The target is a bacterial NYN domain-containing protein.

Target sequence: MLKKKKQRIYAFIDSQNLNVSTQKFGWKMDWRKFRKFLKDKYGVTRAYLFIGYVPEMMEMYEFLHGLGYGVVLKPTLEMHRIPKDASIKLEGEDKKPVKGNVDADMVLWTMKEMPNYDKAVIVTGDGDFFTLIEYLKEQGRLHKLLTPNVHYSSLFKPFQKNIEQLGKYHRQLSYKSRKPTPK

Starting nanobody: QVQLQESGGGLVQAGGSLRLSCAASGRTSRLSEMGWFRQAPGKEREFVAAIILADGVTYDADSVKGRFAISRDNAKNTVYLQMNSLKPEDTAVYYCAAQDFTGPLLRDGDDVYWGQGTQVTVSS

This is the structural model for those sequences.
């Protein structure tokens, strides 16, 4: 009897899209619960978290690493350039869309790690990942596409059989107060 | 243990502007979110605005949208509330609040760090 090697399932997580989306629906991901959820429900053996680098948040990144995430940090130039006080000229440049995700790094890591996994779990609702997800599906490598809520990109329609909405599990995954306190 | 110090409150005529500051000290590396609440006499404390320190995403109460803007300076562990087009109904004590990165959103009303408050009075 040969207990065969477990299927290698890697997760690639667009943290800002996830955080912004869950916050719009009134909840905050508990990252400890999420790491366990990925293992228990989808068999994820390695999870990469893509997040913008802010030097003052190093304790948070170390915490996430200690929970079992591979934390991939990318500098966000917009955060370093924008004046904090927001006084000022409303030039057309200040109307640029917020691009607080790390799309290029996430695509790169998903592709370069392909020799190391059998299937991928992609965690985002951002349609900018359409081509990556399409490729993974064509290669037989797409396990699940986890969207933060019901308002994911309409570009994901071809992947509906692989989609699960994390909002369905918000009670399991949300960070909660340690004790109720009347305010 | 985090301490929050507000400043910038005062008396201003309707239509005027004020800028509040909140400086955090102590174990500020634990903080994920900072924001402002306010309490008018005889009213319950209400949410005003908050900012996520890591990515700069902001949230505003509907009553202040388009008039107030929250911003941050992570190097100084400070957040600001720019208040424009002030109205008499904005009169309140404004409290800075901060949340640990293992805690819920500020709007959930959980354990948070509170400042002592700064009075803002808007006269007609």

All the structures and binding outcomes here come from computation, and none has been measured.

## Mutant 1: Phe101Tyr

We begin in the binder's CDR3 with Phe101Tyr. The original ring rests against the target's Glu59, Met60 and Phe63.

Predicted binding is sharply reduced, and the model cannot place the mutant reliably. Tyrosine adds only a hydroxyl, so this largely greasy site probably lacks the room or a partner for it. The starting design remains the parent.

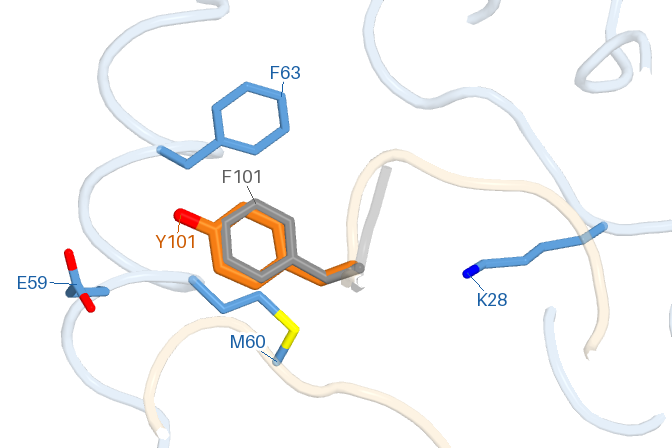
Phe101Tyr, with the old side chain in gray, the new one in orange, and target Lys28, Glu59, Met60 and Phe63 in blue. In every panel, a dashed line is a polar contact in that particular model; only those that persist from model to model count as bonds in the text.

## Mutant 2: Gly103Tyr

Just along the loop, Gly103Tyr replaces a glycine whose backbone hydrogen-bonds to target Lys28.

The swap greatly reduces predicted binding and leaves no trustworthy complex. The loop may need glycine's small size or flexibility to bring its backbone this close.

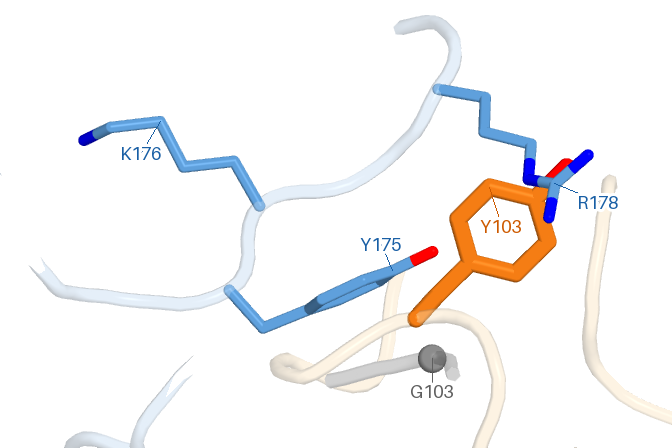
Gly103Tyr, overlaid on the parent's pose, with target Tyr175, Lys176 and Arg178.

## Mutant 3: Arg27Trp, Ser32Met, Tyr59Pro

Now we change several binder residues together. In CDR1, Arg27 forms a salt bridge with target Glu59, and Ser32 grazes target Lys28. In CDR2, Tyr59 lies against target Gln23 and hydrogen-bonds to it.

Predicted binding is much reduced, with no dependable placement. Losing those polar bonds could matter, as could proline's constraint on the backbone, but we cannot separate the effects.

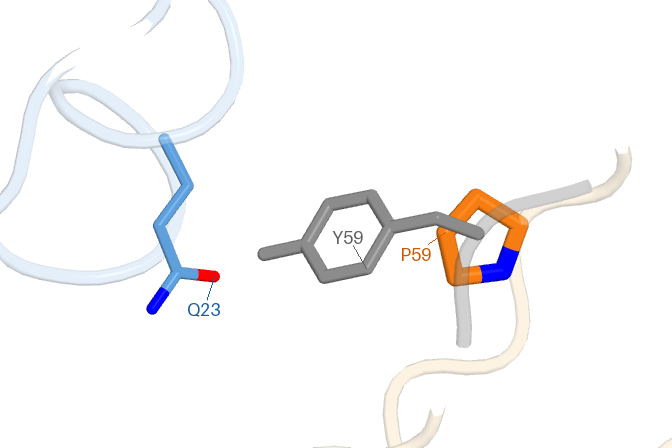
Tyr59Pro, overlaid on the parent's pose, with target Gln23.

## Mutant 4: Ser29Thr, Ile52Pro, Gly103Thr

In the parent, Ser29 of CDR1 hydrogen-bonds to target Glu59, Ile52 of CDR2 leans on target Gln23, and Gly103 makes its backbone bond to target Lys28.

We get a large reduction in predicted binding and no reliable structure. That fits a need for glycine at 103, though either accompanying swap could contribute.

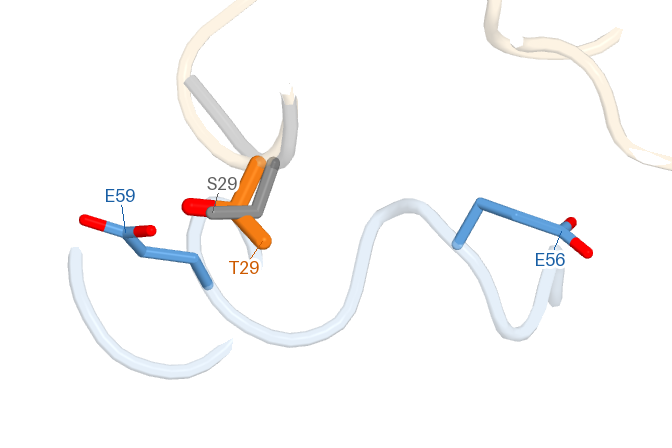
Ser29Thr, overlaid on the parent's pose, with target Glu56 and Glu59.

## Mutant 5: Asp108Gln

Asp108Gln removes a negative charge from a CDR3 position that has no lasting contact with the target.

Predicted binding is improved, and this becomes the parent. The binder shifts, and Gln108 hydrogen-bonds to target Thr181. Its Arg107 now bonds to the backbone of target Gln23, while its Asp110 meets target Arg178 and bonds to that backbone. The longer, neutral amide seems to let the surrounding loop settle more favorably.

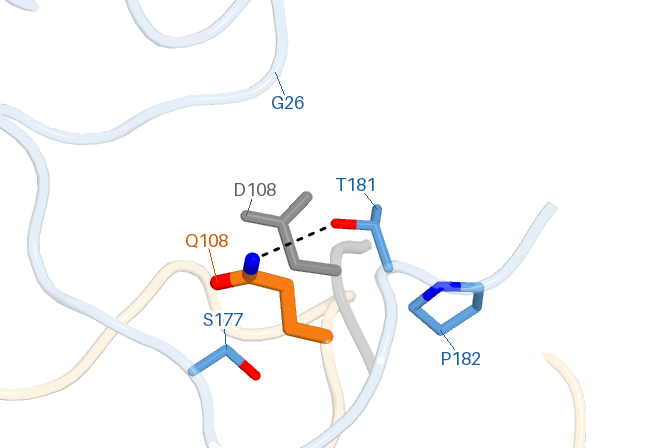
Asp108Gln with target Gly26, Ser177, Thr181 and Pro182.

## Mutant 6: Asp110Glu

Asp110Glu lengthens that same CDR3 aspartate, which hydrogen-bonds to target Ser177 as well as engaging Arg178.

This leaves predicted binding essentially unchanged, so we keep the parent. In a shifted pose, Glu110 rests against target Ser177, and binder Asp111 takes over the bond to the Arg178 backbone. The gains and losses appear to cancel.

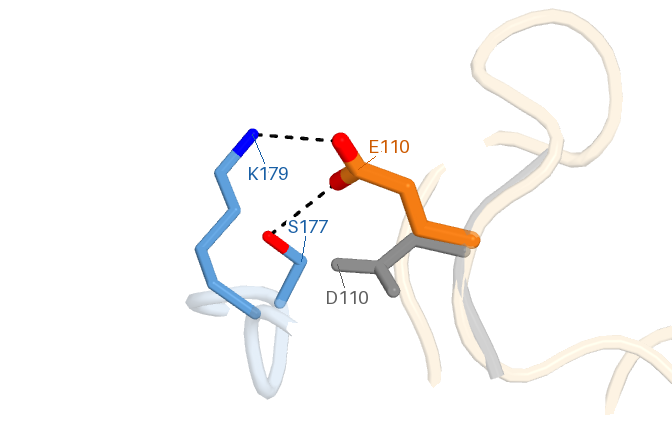
Asp110Glu, with the parent overlaid on the new pose, beside target Ser177 and Lys179.

## Mutant 7: Asp55Phe, Asp110Glu, Asp111Tyr

Here Asp110Glu, beside target Ser177 and Arg178, comes with two aromatic swaps. Asp55 in CDR2 only brushes target Gln16, and Asp111 in CDR3 scarcely reaches target Arg178.

Predicted binding is strongly reduced, and the binder's position becomes uncertain. Since Asp110Glu was tolerated alone, suspicion falls on one or both rings, or on the combination.

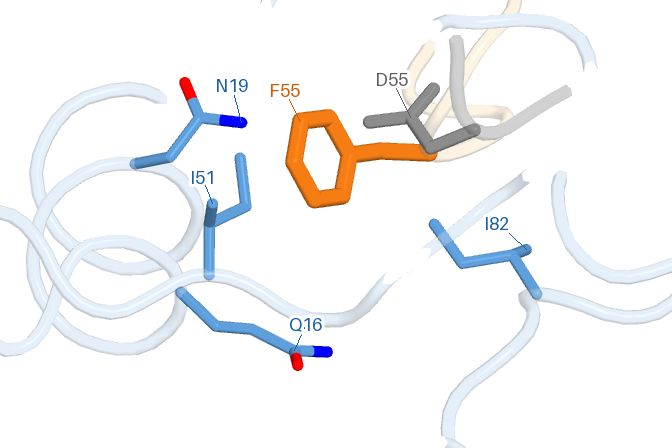
Asp55Phe with target Gln16, Asn19, Ile51 and Ile82.

## Mutant 8: Ser29Tyr, Thr102Val, Arg107Trp

Each of these binder residues has a partner. Ser29 hydrogen-bonds to target Glu59. In CDR3, Thr102 sits against target Phe63 and Tyr175, and Arg107 bonds to the backbone of target Gln23.

Together the swaps reduce predicted binding severely, and no convincing complex emerges. Bulky rings may disrupt the polar contacts, although no swap is isolated.

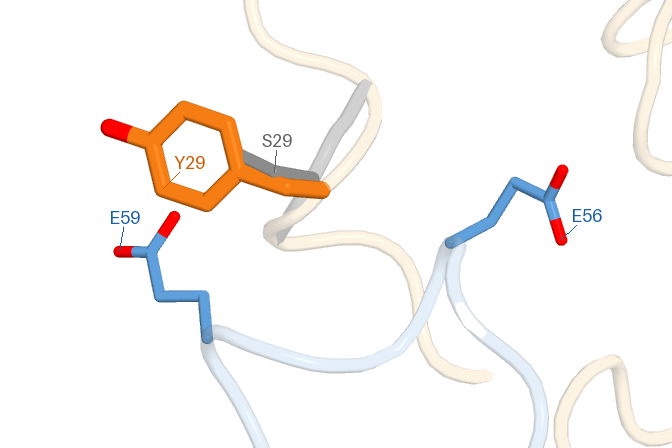
Ser29Tyr, overlaid on the parent's pose, with target Glu56 and Glu59.

## Mutant 9: Ala54Leu, Pro104Gly, Gln108Asp

Ala54 in CDR2 touches target Met57. Pro104 in CDR3 skims target Lys28 and the stretch from Tyr175 to Ser177, and Gln108 bonds to target Thr181.

Predicted binding is reduced by a wide margin, with no reliable pose to inspect. Restoring Asp108 reverses our earlier gain, and glycine may loosen the loop. We cannot judge the leucine separately.

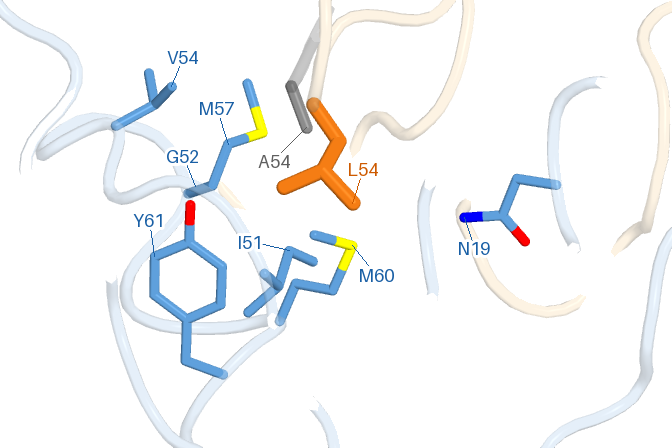
Ala54Leu, overlaid on the parent's pose, with target residues including Ile51, Met57, Met60 and Tyr61.

## Mutant 10: Ile52Asp

Ile52Asp puts a short acid in place of the CDR2 isoleucine that lies against target Gln23.

The result is greatly reduced predicted binding and no settled placement. In this parent, the aspartate may not recover enough to pay for the lost packing and for shedding its water.

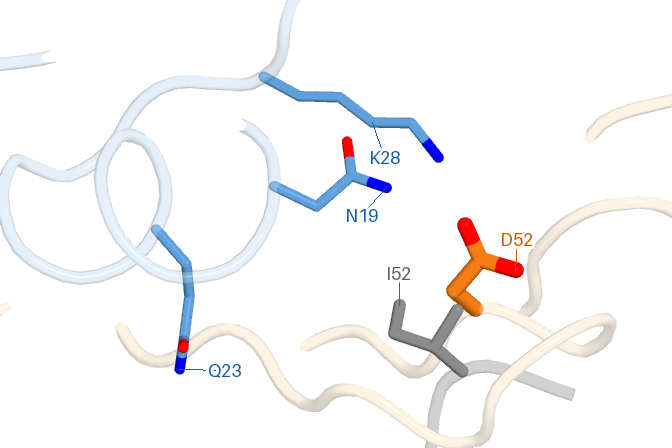
Ile52Asp with target Asn19, Gln23 and Lys28.

## Mutant 11: Leu53Ile, Tyr59Phe, Leu105Tyr

In CDR2, Leu53 contacts target Met57 and Tyr59 contacts target Gln23. In CDR3, Leu105 nestles among target Gln23, Gly26, Trp27 and Lys28.

Predicted binding is heavily reduced, and the model finds no clear arrangement. Tyrosine may be too large for the space at 105, but the two conservative swaps could also matter.

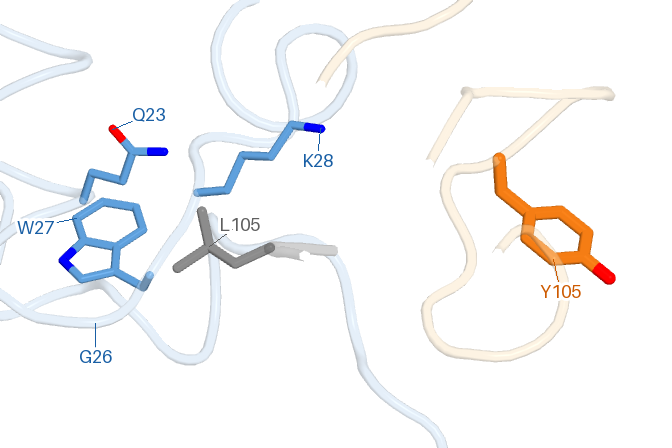
Leu105Tyr, overlaid on the parent's pose, with target Gln23, Gly26, Trp27 and Lys28.

## Mutant 12: Ile52Asp, Asp55Phe, Asp110Glu

We have met all these swaps before. Recall that Ile52 leans on target Gln23, Asp55 hardly reaches target Gln16, and Asp110 engages target Ser177 and Arg178.

Predicted binding is improved, and all three enter the parent. Phe55 lies against target Ser15, Gln16, Asn19 and Ile51, with its backbone bonding to Gln16. Asp52 hydrogen-bonds to target Gln23, Glu110 holds target Ser177 and Arg178, and binder Ala54 now reaches target Met60.

Notice how much context matters, since Ile52Asp alone was very costly, as was the other pair alongside Asp111Tyr. Perhaps the ring seats CDR2 so that Asp52 can make its bond, while Tyr111 interfered earlier. The gain belongs to the combination.

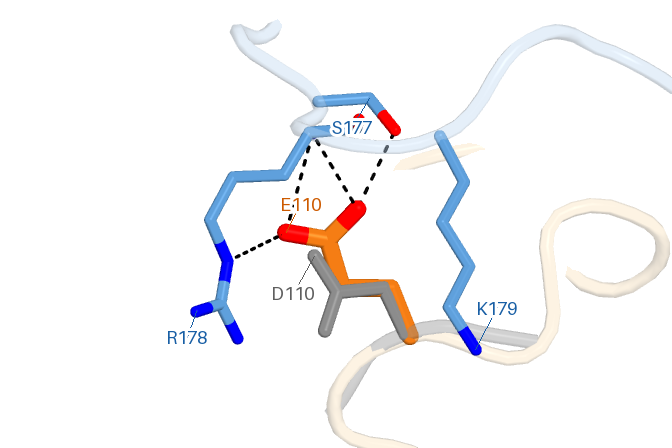
Asp110Glu with target Ser177, Arg178 and Lys179.

## Mutant 13: Ala54Gln, Gln108Asp, Asp111Tyr

In our new parent, Ala54 touches target Met57 and Met60, Gln108 bonds to target Thr181, and Asp111 has no persistent partner.

These swaps sharply reduce predicted binding, leaving no credible complex. Both CDR3 swaps have appeared in poor mutants before, which makes them plausible causes, though neither is tested alone here.

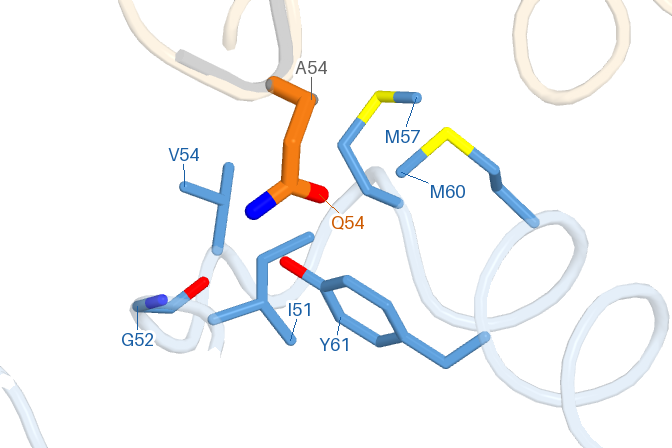
Ala54Gln, overlaid on the parent's pose, with target residues including Ile51, Met57, Met60 and Tyr61.

## Mutant 14: Phe55Asp, Leu105Ser, Gln108Asp

Now three binder side chains shrink. Phe55 covers the target patch around Gln16 and Ile51, Leu105 sits by target Gln23 and Gly26 through Lys28, and Gln108 bonds to target Thr181.

Predicted binding is reduced, so the parent stays. The binder shifts, with Asp55 touching target Gln16 and bonding to Asn19, Ser105 bonding to target Gln23 and touching Lys28, and Asp108 disengaged. Binder Glu33 picks up target Gln23 and Lys28, while Asp52 switches to target Asn19. Binder Ala54 loses target Met60, and Glu110 loses its bond to target Ser177. The new polar contacts apparently cannot make up for the lost packing and bonds.

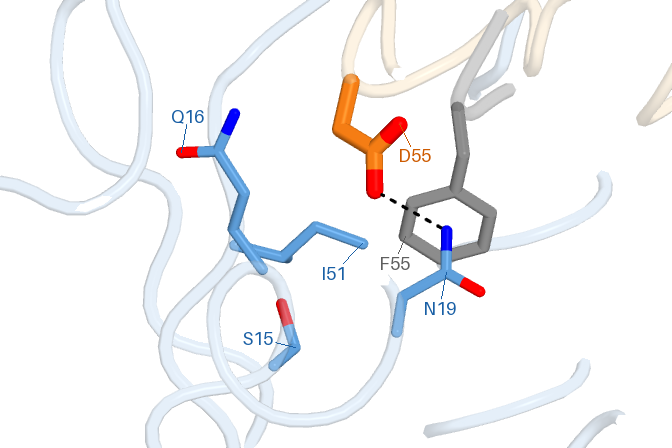
Phe55Asp with target Ser15, Gln16, Asn19 and Ile51.

## Mutant 15: Ser32Gly, Ala54Gln, Val112Ala

Ser32 in CDR1 makes glancing contact with target Lys28 and Met57. Ala54 rests on target Met57 and Met60, and Val112 in CDR3 has no regular contact.

This mutant improves predicted binding and becomes the parent. Gln54 fits against target Ile51, Met57, Met60 and Tyr61, hydrogen-bonding to Tyr61 and the Gly52 backbone. Gly32 just grazes target Met57, and Ala112 stays unengaged. Binder Gln108 gains a bond to the target's Gly26 backbone, while Phe101 loses a backbone bond to target Tyr175 and Glu110 lets go of target Ser177.

Glutamine plausibly suits a greasy pocket with polar groups within reach, but its companion swaps may help indirectly.

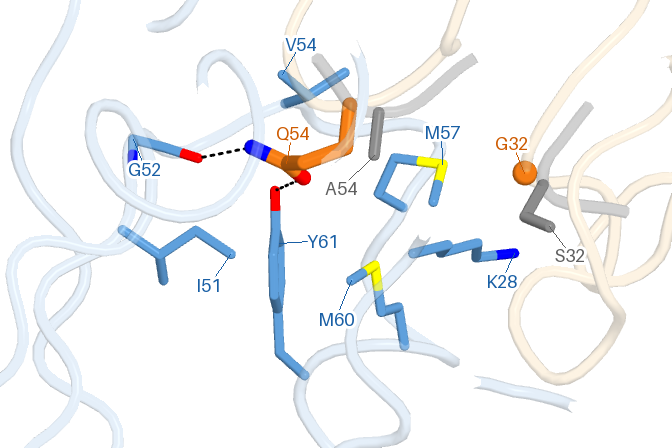
Ala54Gln and Ser32Gly with target residues including Lys28, Ile51, Gly52, Met57, Met60 and Tyr61.

## Mutant 16: Val57Ile, Thr102Ala, Gln108Leu

Val57 in CDR2 lies along the target helix at Val20, Gln23 and Lys24. Thr102 touches target Phe63 and Tyr175, and Gln108 hydrogen-bonds with target Gly26 and Ser177.

Predicted binding is about the same, and the parent is retained. Ile57 contacts target Asn19 and Val20, Ala102 keeps both aromatic neighbors, and Leu108 makes no stable contact. The contacts don't explain why losing those bonds costs so little. Perhaps the other swaps compensate, or removing the charge was what mattered most at 108.

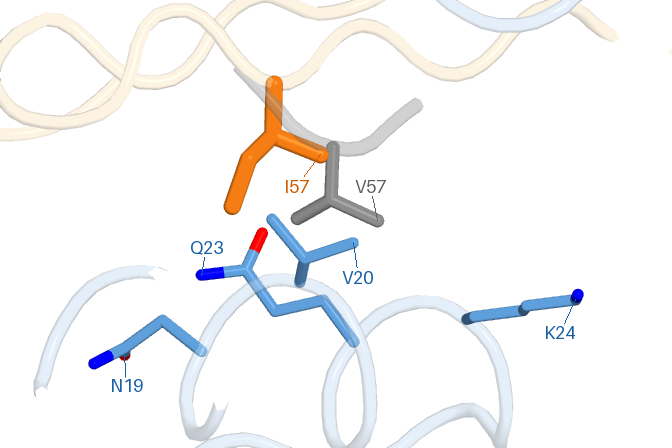
Val57Ile with target Asn19, Val20, Gln23 and Lys24.

## What this target wants

Our best design is mutant 15, with predicted binding greatly improved over the start. It carries Ser32Gly, Ile52Asp, Ala54Gln, Asp55Phe, Asp108Gln, Asp110Glu and Val112Ala.

Final sequence: QVQLQESGGGLVQAGGSLRLSCAASGRTSRLGEMGWFRQAPGKEREFVAAIDLQFGVTYDADSVKGRFAISRDNAKNTVYLQMNSLKPEDTAVYYCAAQDFTGPLLRQGEDAYWGQGTQVTVSS

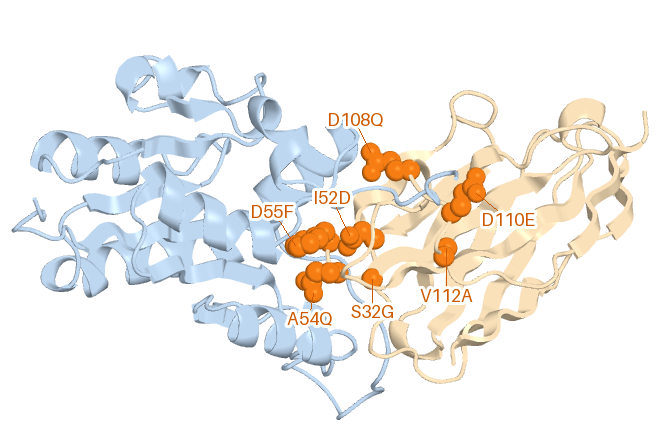
The final complex, with the target in pale blue, the binder in pale orange, and side chains that differ from the start as orange spheres.

So what do the predictions favor? In CDR3, they favor Phe101 against the target's Met60 and Phe63, Gly103 bringing the backbone to target Lys28, and Leu105 beside target Trp27. Position 108 appears to prefer a neutral side chain, while 102 accommodates threonine or alanine and 110 takes either acid.

In CDR2, they favor an amide at 54 that both packs and hydrogen-bonds near target Tyr61, an aromatic ring at 55 by target Gln16 and Ile51, and a branched hydrophobic residue at 57. Asp52 bonds to target Gln23, but is favored only alongside Phe55 and Glu110. In CDR1, Ser29 and Arg30 supply polar and positive partners for target Glu59.

The predictions argue most directly against tyrosine at 101 or 103, aspartate at 108, and Ile52Asp on its own. With less certainty, because those swaps came in groups, they also discourage new prolines in CDR2, tyrosine at 111, and trading the hydrophobic side chains at 55 and 105 for small polar ones.